Side-chain substitutions in a minibinder against a bacterial adhesin

The binder covered a patch on an adhesin from Gammaproteobacteria that consisted mostly of strands, bordered by helices and loops. This surface offered nonpolar side chains, backbone groups available for hydrogen bonding, and charges of both signs.

The target sequence, possibly a single domain of the protein: MITITPQAADQIRRSAEQSDAKGLALRIAARRLDDGSIDYGMGFDDQRRDDDTRITSDGVEVVISGASKDLLTGATLDYVELNPGEFHFIFINPNDPQHKPPLPA

The starting minibinder, 91 residues long: MSEEERLRRRLREAVEEAVRLEREGRDPRPVLEEIRELVRRIIGEDVVSVDADPDEGVFVTVRKKRYGEAVLWLPPRDDGFIPLLVLRRRR

Structure prediction before any mutation:
Amino acid sequence: MITITPQAADQIRRSAEQSDAKGLALRIAARRLDDGSIDYGMGFDDQRRDDDTRITSDGVEVVISGASKDLLTGATLDYVELNPGEFHFIFINPNDPQHKPPLPA
Amino acid sequence: MSEEERLRRRLREAVEEAVRLEREGRDPRPVLEEIRELVRRIIGEDVVSVDADPDEGVFVTVRKKRYGEAVLWLPPRDDGFIPLLVLRRRR
């Protein structure tokens, strides 16, 4: 469904500890923009929705609503260094015509 | 109660109102402008846009000096939701 890299999972766990959110699932949402690209949101959430899909990737529990499921199928959440010392969450998604895979190490 | 806690509570209320207005077919723009200012004050970044989605909530685009734009997602039932910024990778 969706894959979380070990790098992203590590940072997600650190962020959960810093935010007093240990044990909460990571909720991910996606929406299709007018130009056909996909916009993403995420955060820690303790709520359930009736149409949630729940998965586990690299020890991270993820919840995705039915509205976002098709847009996120096959996507990867990564945590990458884009400039020296600057790390960011990104999505790599074959359903997104604007996606850019990270450069090889 | 700290000022930041007060701002975050108002932000949660404004997000729910914006989504409610969107679902009712009413103009959410005044509430979206309030959200813009609240987010700017809470995180100290320039807000590029605020968009309400009737299903998923509010998406706030913020400008990050060195790497472009990031997205802050604020779902409509925000009891205990803790957002994480996601970088928007564009050409």

All structures and binding effects described here were computed, and none was measured.

In the starting model, binder W73 lay across target R27, A29, G41 and M42. Binder residues F81 to L87 ran along the target, making backbone hydrogen bonds to its F44, M42 and F89. Binder D51 and R88 formed salt bridges with target R31 and D39, respectively. Each candidate carried substitutions in the binder and was compared with its parent, the best design up to that point.

1. L85A+L87M changed a loop leucine that grazed target F89 and a strand leucine resting on target L82, H88 and I90. The predicted effect was neutral, and the parent stayed. M87 kept the backbone bond to target F89 and lost only I90, while A85 remained peripheral. Methionine, also long and nonpolar, seemed an adequate replacement.

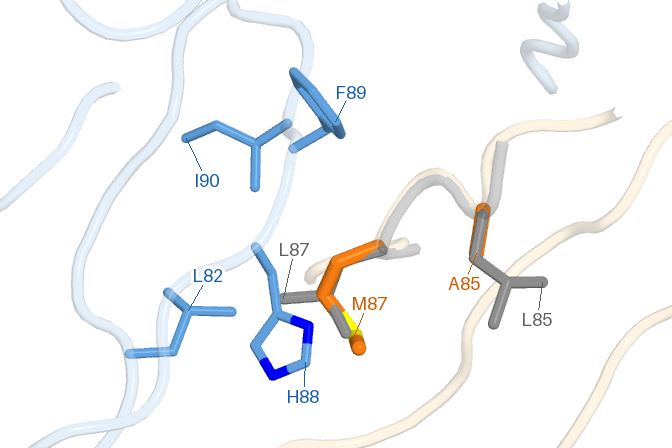
L85A+L87M near target L82, H88, F89 and I90, with old side chains in gray, new ones in orange and target residues in blue. Each close-up shows one of several predicted models, with close polar atoms joined by dashes; the text counts only contacts that most of the models share.

2. In R77Y+P83Y+V86I, the old arginine had brushed target Q47, the proline had brushed target M42 and G43, and the valine had sat against target M42 and F91. The candidate was predicted to bind far worse and was dropped. It could not be placed reliably on the target. Loss of proline's rigidity or crowding at position 86 was plausible, but neither was isolated.

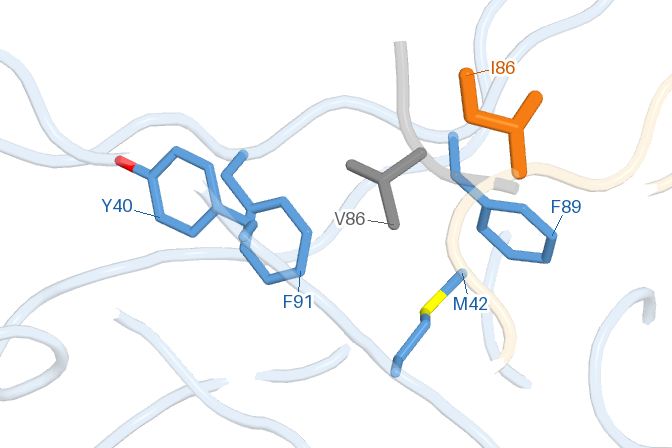
V86I with target Y40, M42, F89 and F91.

3. R66D+W73F+D79V replaced the tryptophan covering target R27, A29, G41 and M42, plus two loop residues with faint contacts, R66 to target N83 and E86, and D79 to target D46 and Q47. It matched the parent in silico and was not kept. F73 covered the same residues, suggesting that a smaller aromatic ring sufficed, while D66 and V79 made no lasting contact. Binder F81 lost its packing, perhaps offset by new hydrogen bonds from binder D55 and E56 to target R49.

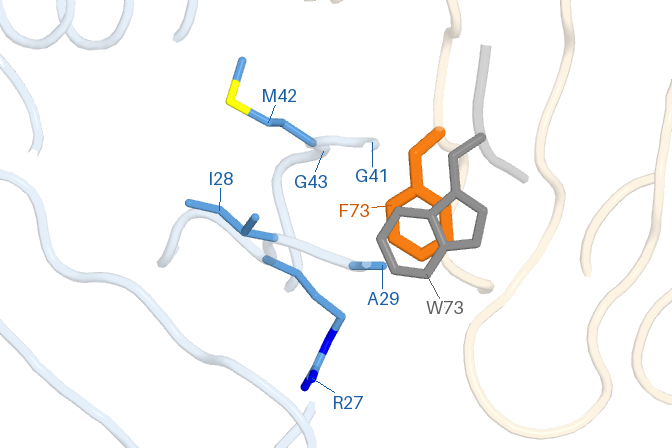
W73F with target R27, A29, G41 and M42.

4. F59A+I82Q removed a ring lying against target R31 and an isoleucine that contacted target S19 and F44, with a backbone bond to the latter. The modelled interaction got much weaker, so the parent stood. No trustworthy pose emerged. Both substitutions removed nonpolar surface, and either could have caused the loss.

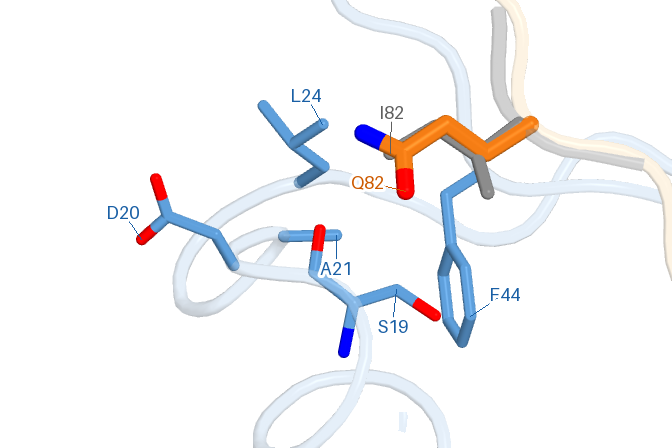
I82Q among target S19, A21, L24 and F44.

5. E56D+L85Q shortened a glutamate hydrogen-bonded to target S65 and S68 and replaced the leucine skimming target F89. Predicted binding was about unchanged, and neither substitution was retained. D56 lost the hydrogen bonds, presumably for lack of reach, and Q85 still skimmed target F89. Those bonds apparently contributed little, as is common where water competes for polar groups.

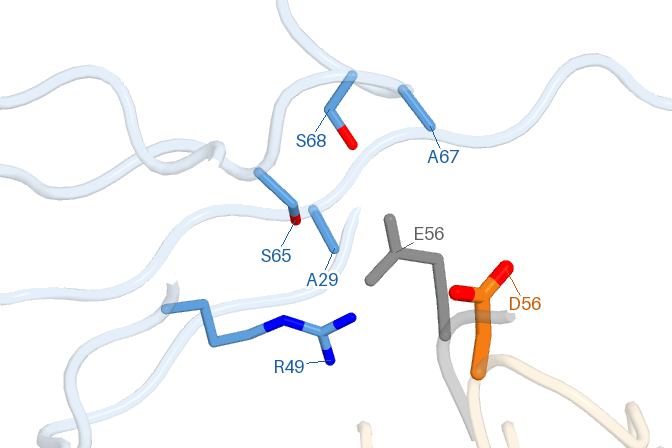
E56D near target S65, A67 and S68.

6. D79S+L84I altered the aspartate at the edge of target D46 and Q47, and a leucine set against target M42 and F44. The candidate performed like the parent in silico and did not replace it. I84 kept the backbone bond to target M42 and added target G43 and F89, while S79 only grazed target Q47. Exchanging one aliphatic isomer for another probably buried little extra surface.

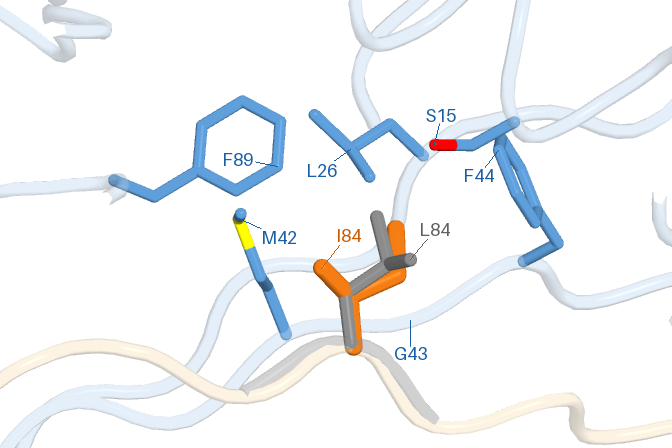
L84I with target M42, G43, F44 and F89.

7. R66Y+V71L enlarged a valine in slight contact with target D39 and Y40 and replaced the arginine near target N83 and E86. The modelled interaction held level, leaving the parent in place. L71 settled against target D39, and Y66 found no stable partner. Binder E56 lost its bond to target S65 and binder L87 left target L82, so small gains and losses may have cancelled.

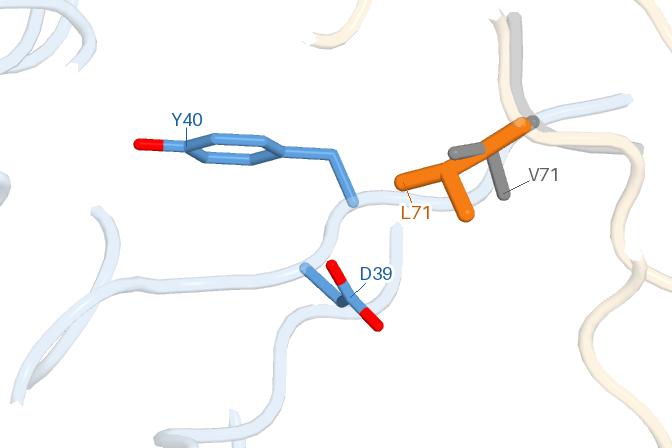
V71L beside target D39 and Y40.

8. F81D+L87H replaced a ring lying over target G43, F44 and D45, and the leucine on target L82, H88 and I90. The predicted effect was strongly negative, and the pair was discarded. H87 preserved the leucine's contacts, whereas D81 retained only target D45, another acid. Charge repulsion and lost nonpolar contact were likely causes, although the more polar histidine may have contributed.

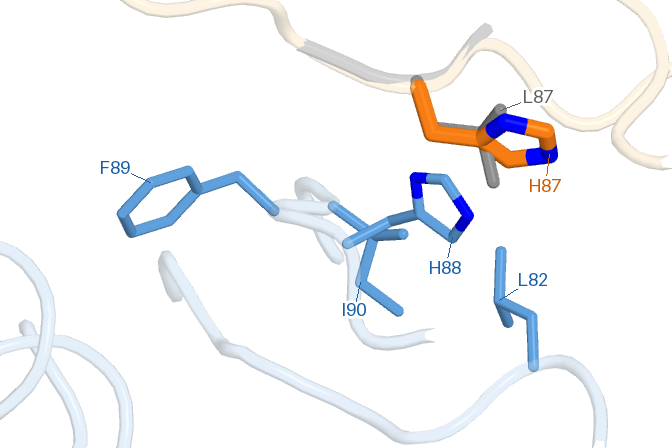
L87H with target L82, H88, F89 and I90.

9. V71I+L84Y changed the valine that just reached target D39 and Y40, and the leucine against target M42 and F44. This candidate outperformed the parent in silico and took its place. I71 rested on target D39. Y84 kept its packing and backbone bond with target M42 and traded target F44 for S15 and F89, while binder I82 shifted its packing to target A21. Tyrosine plausibly suited this mixed site, offering a ring to nonpolar neighbours and a hydroxyl compatible with polar ones. The similar contact made by L71 in candidate 7 had brought no gain, which pointed toward Y84 without isolating it.

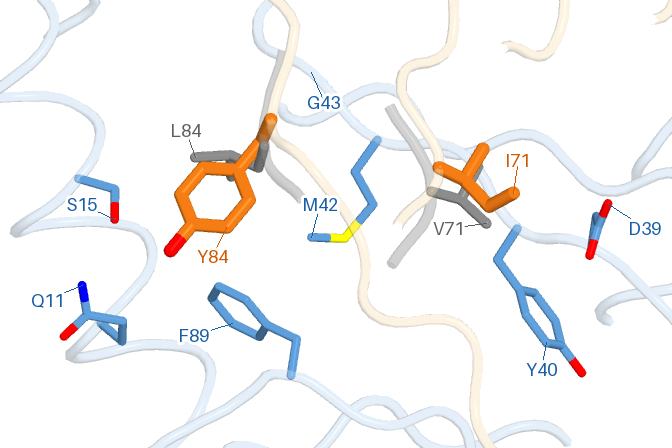
V71I+L84Y with target S15, D39, Y40, M42 and F89.

10. T61V+A70L+R88K changed two strand residues with no consistent target contact, and an arginine that paired with target D39 but lay close to the positive target R31. The candidate was predicted to bind better and became the parent. K88 kept the salt bridge without the close approach to target R31, and binder I71 gained target Y40, although binder R89 lost target I90 and H99. V61 and L70 stayed off the interface. Reduced repulsion may have helped, as may the greater strand preference of valine and leucine, but their shares could not be separated.

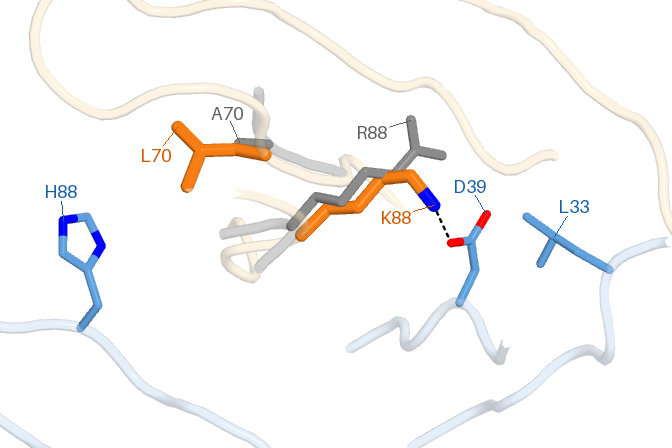
A70L+R88K with target L33, D39 and H88.

11. Y67D+L70Y+F81T replaced a tyrosine lying on target E86, a leucine without a regular partner, and the ring over target G43, F44 and D45. It underperformed by a wide margin in silico and was set aside. The binder shifted, with D67 near the like charge of target E86, Y70 against target H88, and T81 out of contact. Repulsion and the loss of both original rings probably outweighed the new packing.

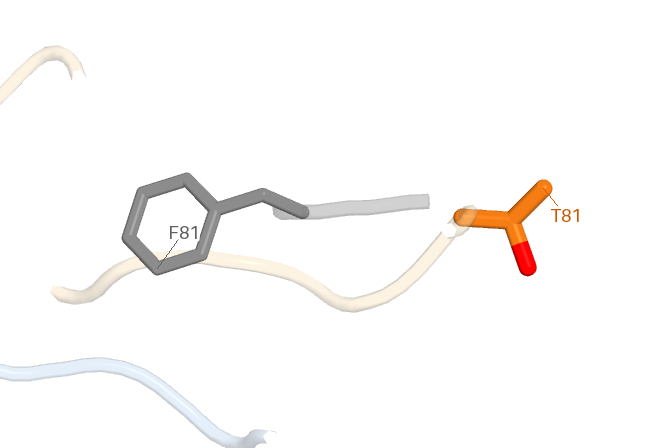
F81T with the parent overlaid on the new pose, and no target residue near enough to draw.

12. D51E+D79T lengthened the aspartate salt-bridged to target R31 and replaced the one that by then had a backbone hydrogen bond to target Q47. The predicted effect was negligible, and the parent remained. E51 still lay against target R31 but lost the salt bridge, and T79 only brushed target Q47. Neither polar link appeared essential.

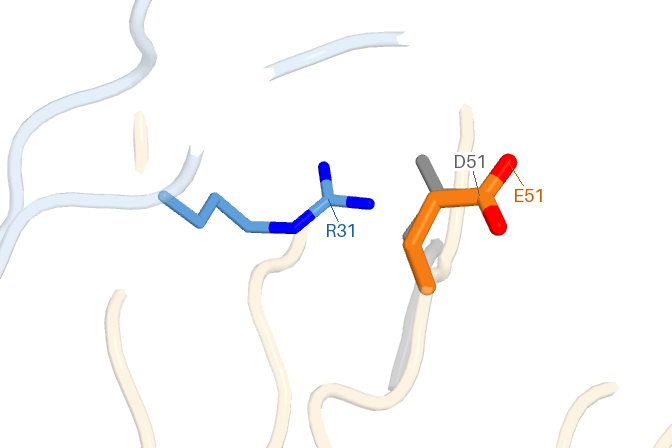
D51E beside target R31.

13. Y67W+P76Q enlarged the ring on target E86 and removed a loop proline that had no persistent target contact. The candidate was predicted to bind much worse and was dropped. Its placement was too uncertain for contacts to explain the result. The tryptophan may have been too bulky, or the proline may have shaped the loop leading to binder F81.

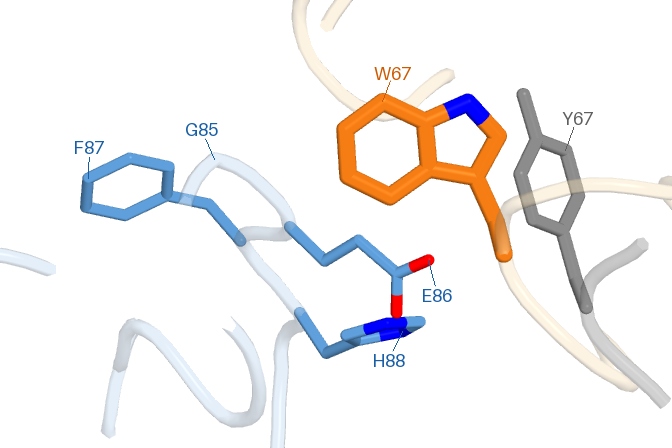
Y67W near target G85, E86, F87 and H88.

14. D46E+D79T changed a binder aspartate that did not engage the target and the one with a backbone bond to target Q47. The modelled interaction was about as strong as before, so the parent was kept. E46 stayed free, and T79 hydrogen-bonded to target Q47. Both loop positions seemed to accept another polar residue.

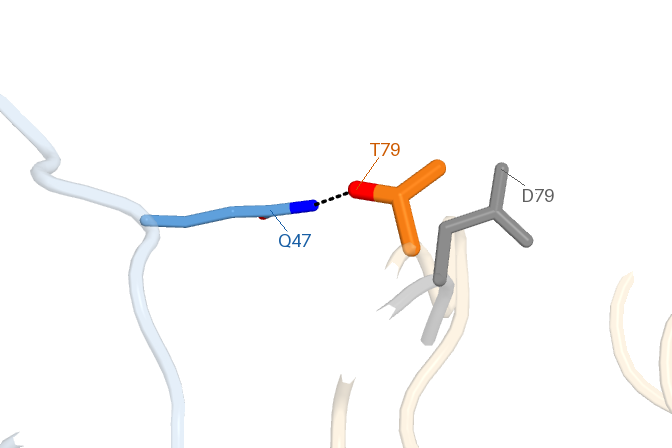
D79T beside target Q47.

15. R66K+D79T combined the same substitution next to target Q47 with a change to an arginine that no longer held any target contact. The candidate tied with the parent in silico and was not adopted. K66 had no partner, and T79 merely grazed target Q47. Similar outcomes with and without that hydrogen bond suggested it mattered little.

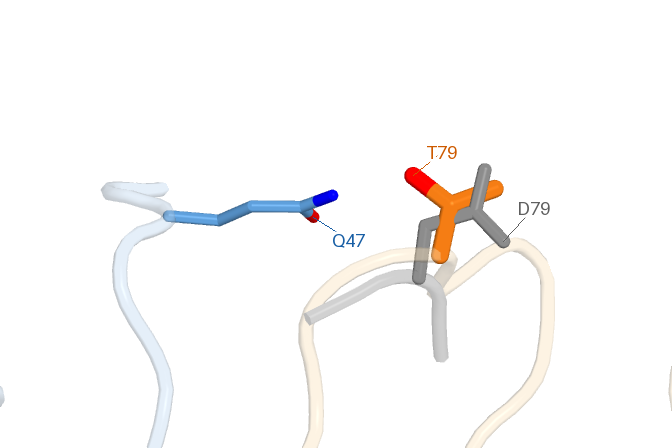
D79T and the neighbouring target Q47.

16. D46E+D51E lengthened two binder aspartates, the first unengaged and the second paired with target R31. Predicted binding hardly moved, and the parent stayed. E46 made no contact, and E51 again touched target R31 without a salt bridge. Binder D53 left that arginine, while binder E56 gained target A67. As in candidate 12, an acid nearby seemed sufficient without exact pairing.

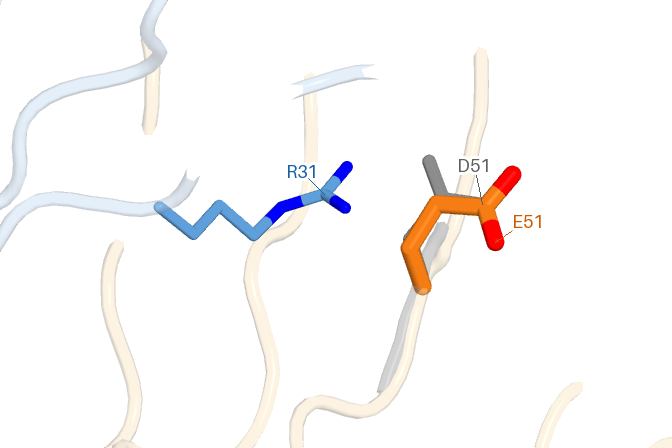
D51E and the neighbouring target R31.

17. D51P+F81L+Y84E replaced the partner of target R31, the ring over target G43, F44 and D45, and the tyrosine against target S15, M42 and F89. The modelled interaction became far weaker, and the candidate was rejected. No dependable pose was found. Proline could have disrupted its strand, leucine lacked a flat face, and glutamate brought charge to a largely nonpolar site, so any of them might have been responsible.

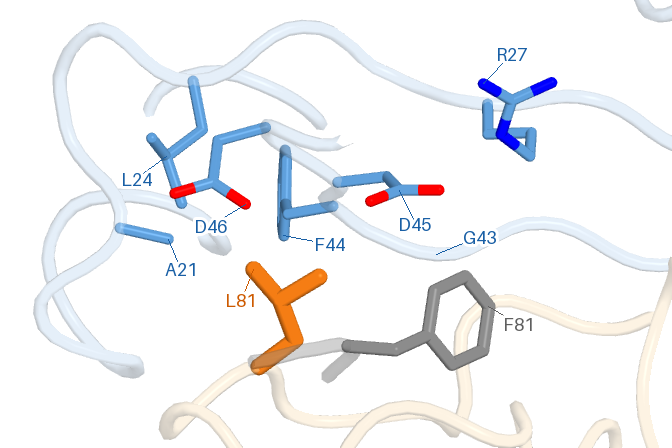
F81L with target R27, G43, F44 and D45.

18. F81D+R91M changed the same ring over target G43, F44 and D45, together with the terminal arginine, which had no settled contact. The predicted effect was large and negative, so the parent was retained. The binder could not be positioned with confidence. Because candidate 8 shared F81D and fared similarly, exchanging the ring for an acid beside target D45 was the likelier cause.

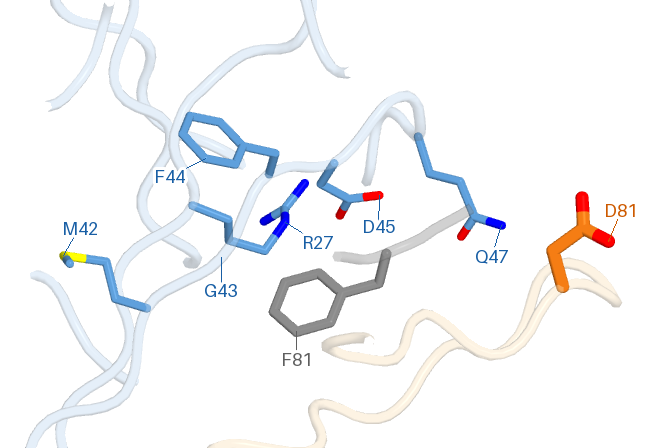
F81D overlaid on the parent's pose, with target G43, F44 and D45.

The best design overall was candidate 10, which carried T61V+A70L+V71I+L84Y+R88K. It was predicted to bind far better than the starting design, and its interface was modelled with confidence.

Its sequence: MSEEERLRRRLREAVEEAVRLEREGRDPRPVLEEIRELVRRIIGEDVVSVDADPDEGVFVVVRKKRYGELILWLPPRDDGFIPYLVLKRRR

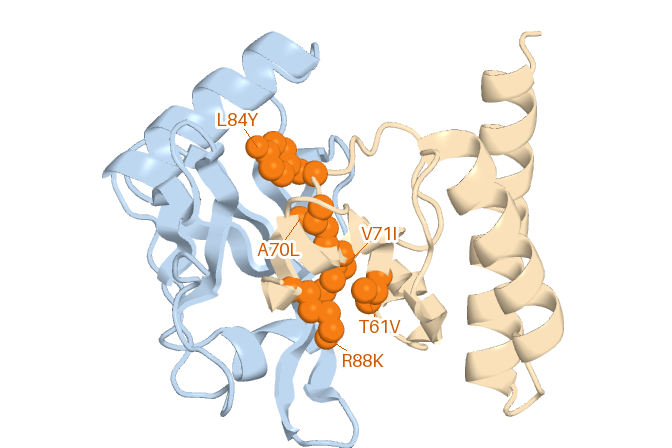
The final complex, with the target in pale blue, the binder in pale orange and the side chains that differ from the start as orange spheres.

The predictions favored a binder that covered target G41 to F44 and the nearby F89 and F91 with aromatic and aliphatic side chains, while making backbone hydrogen bonds to target M42 and F44. On the binder, this meant an aromatic ring at 73, phenylalanine at 81, tyrosine at 84, and nonpolar residues at 71, 82, 86 and 87. Around this core, the favored design kept binder F59 and an acid at 51 against target R31, binder Y67 against target E86, and a lysine at 88 paired with target D39. Binder positions 46, 56, 66, 79 and 85 tolerated the changes tried.

The predictions disfavored acids facing target D45 or E86. Every candidate that replaced binder F81 or Y67, removed a loop proline, or stripped nonpolar surface from 59 and 82 was predicted to bind far worse, although each of those changes came with other substitutions.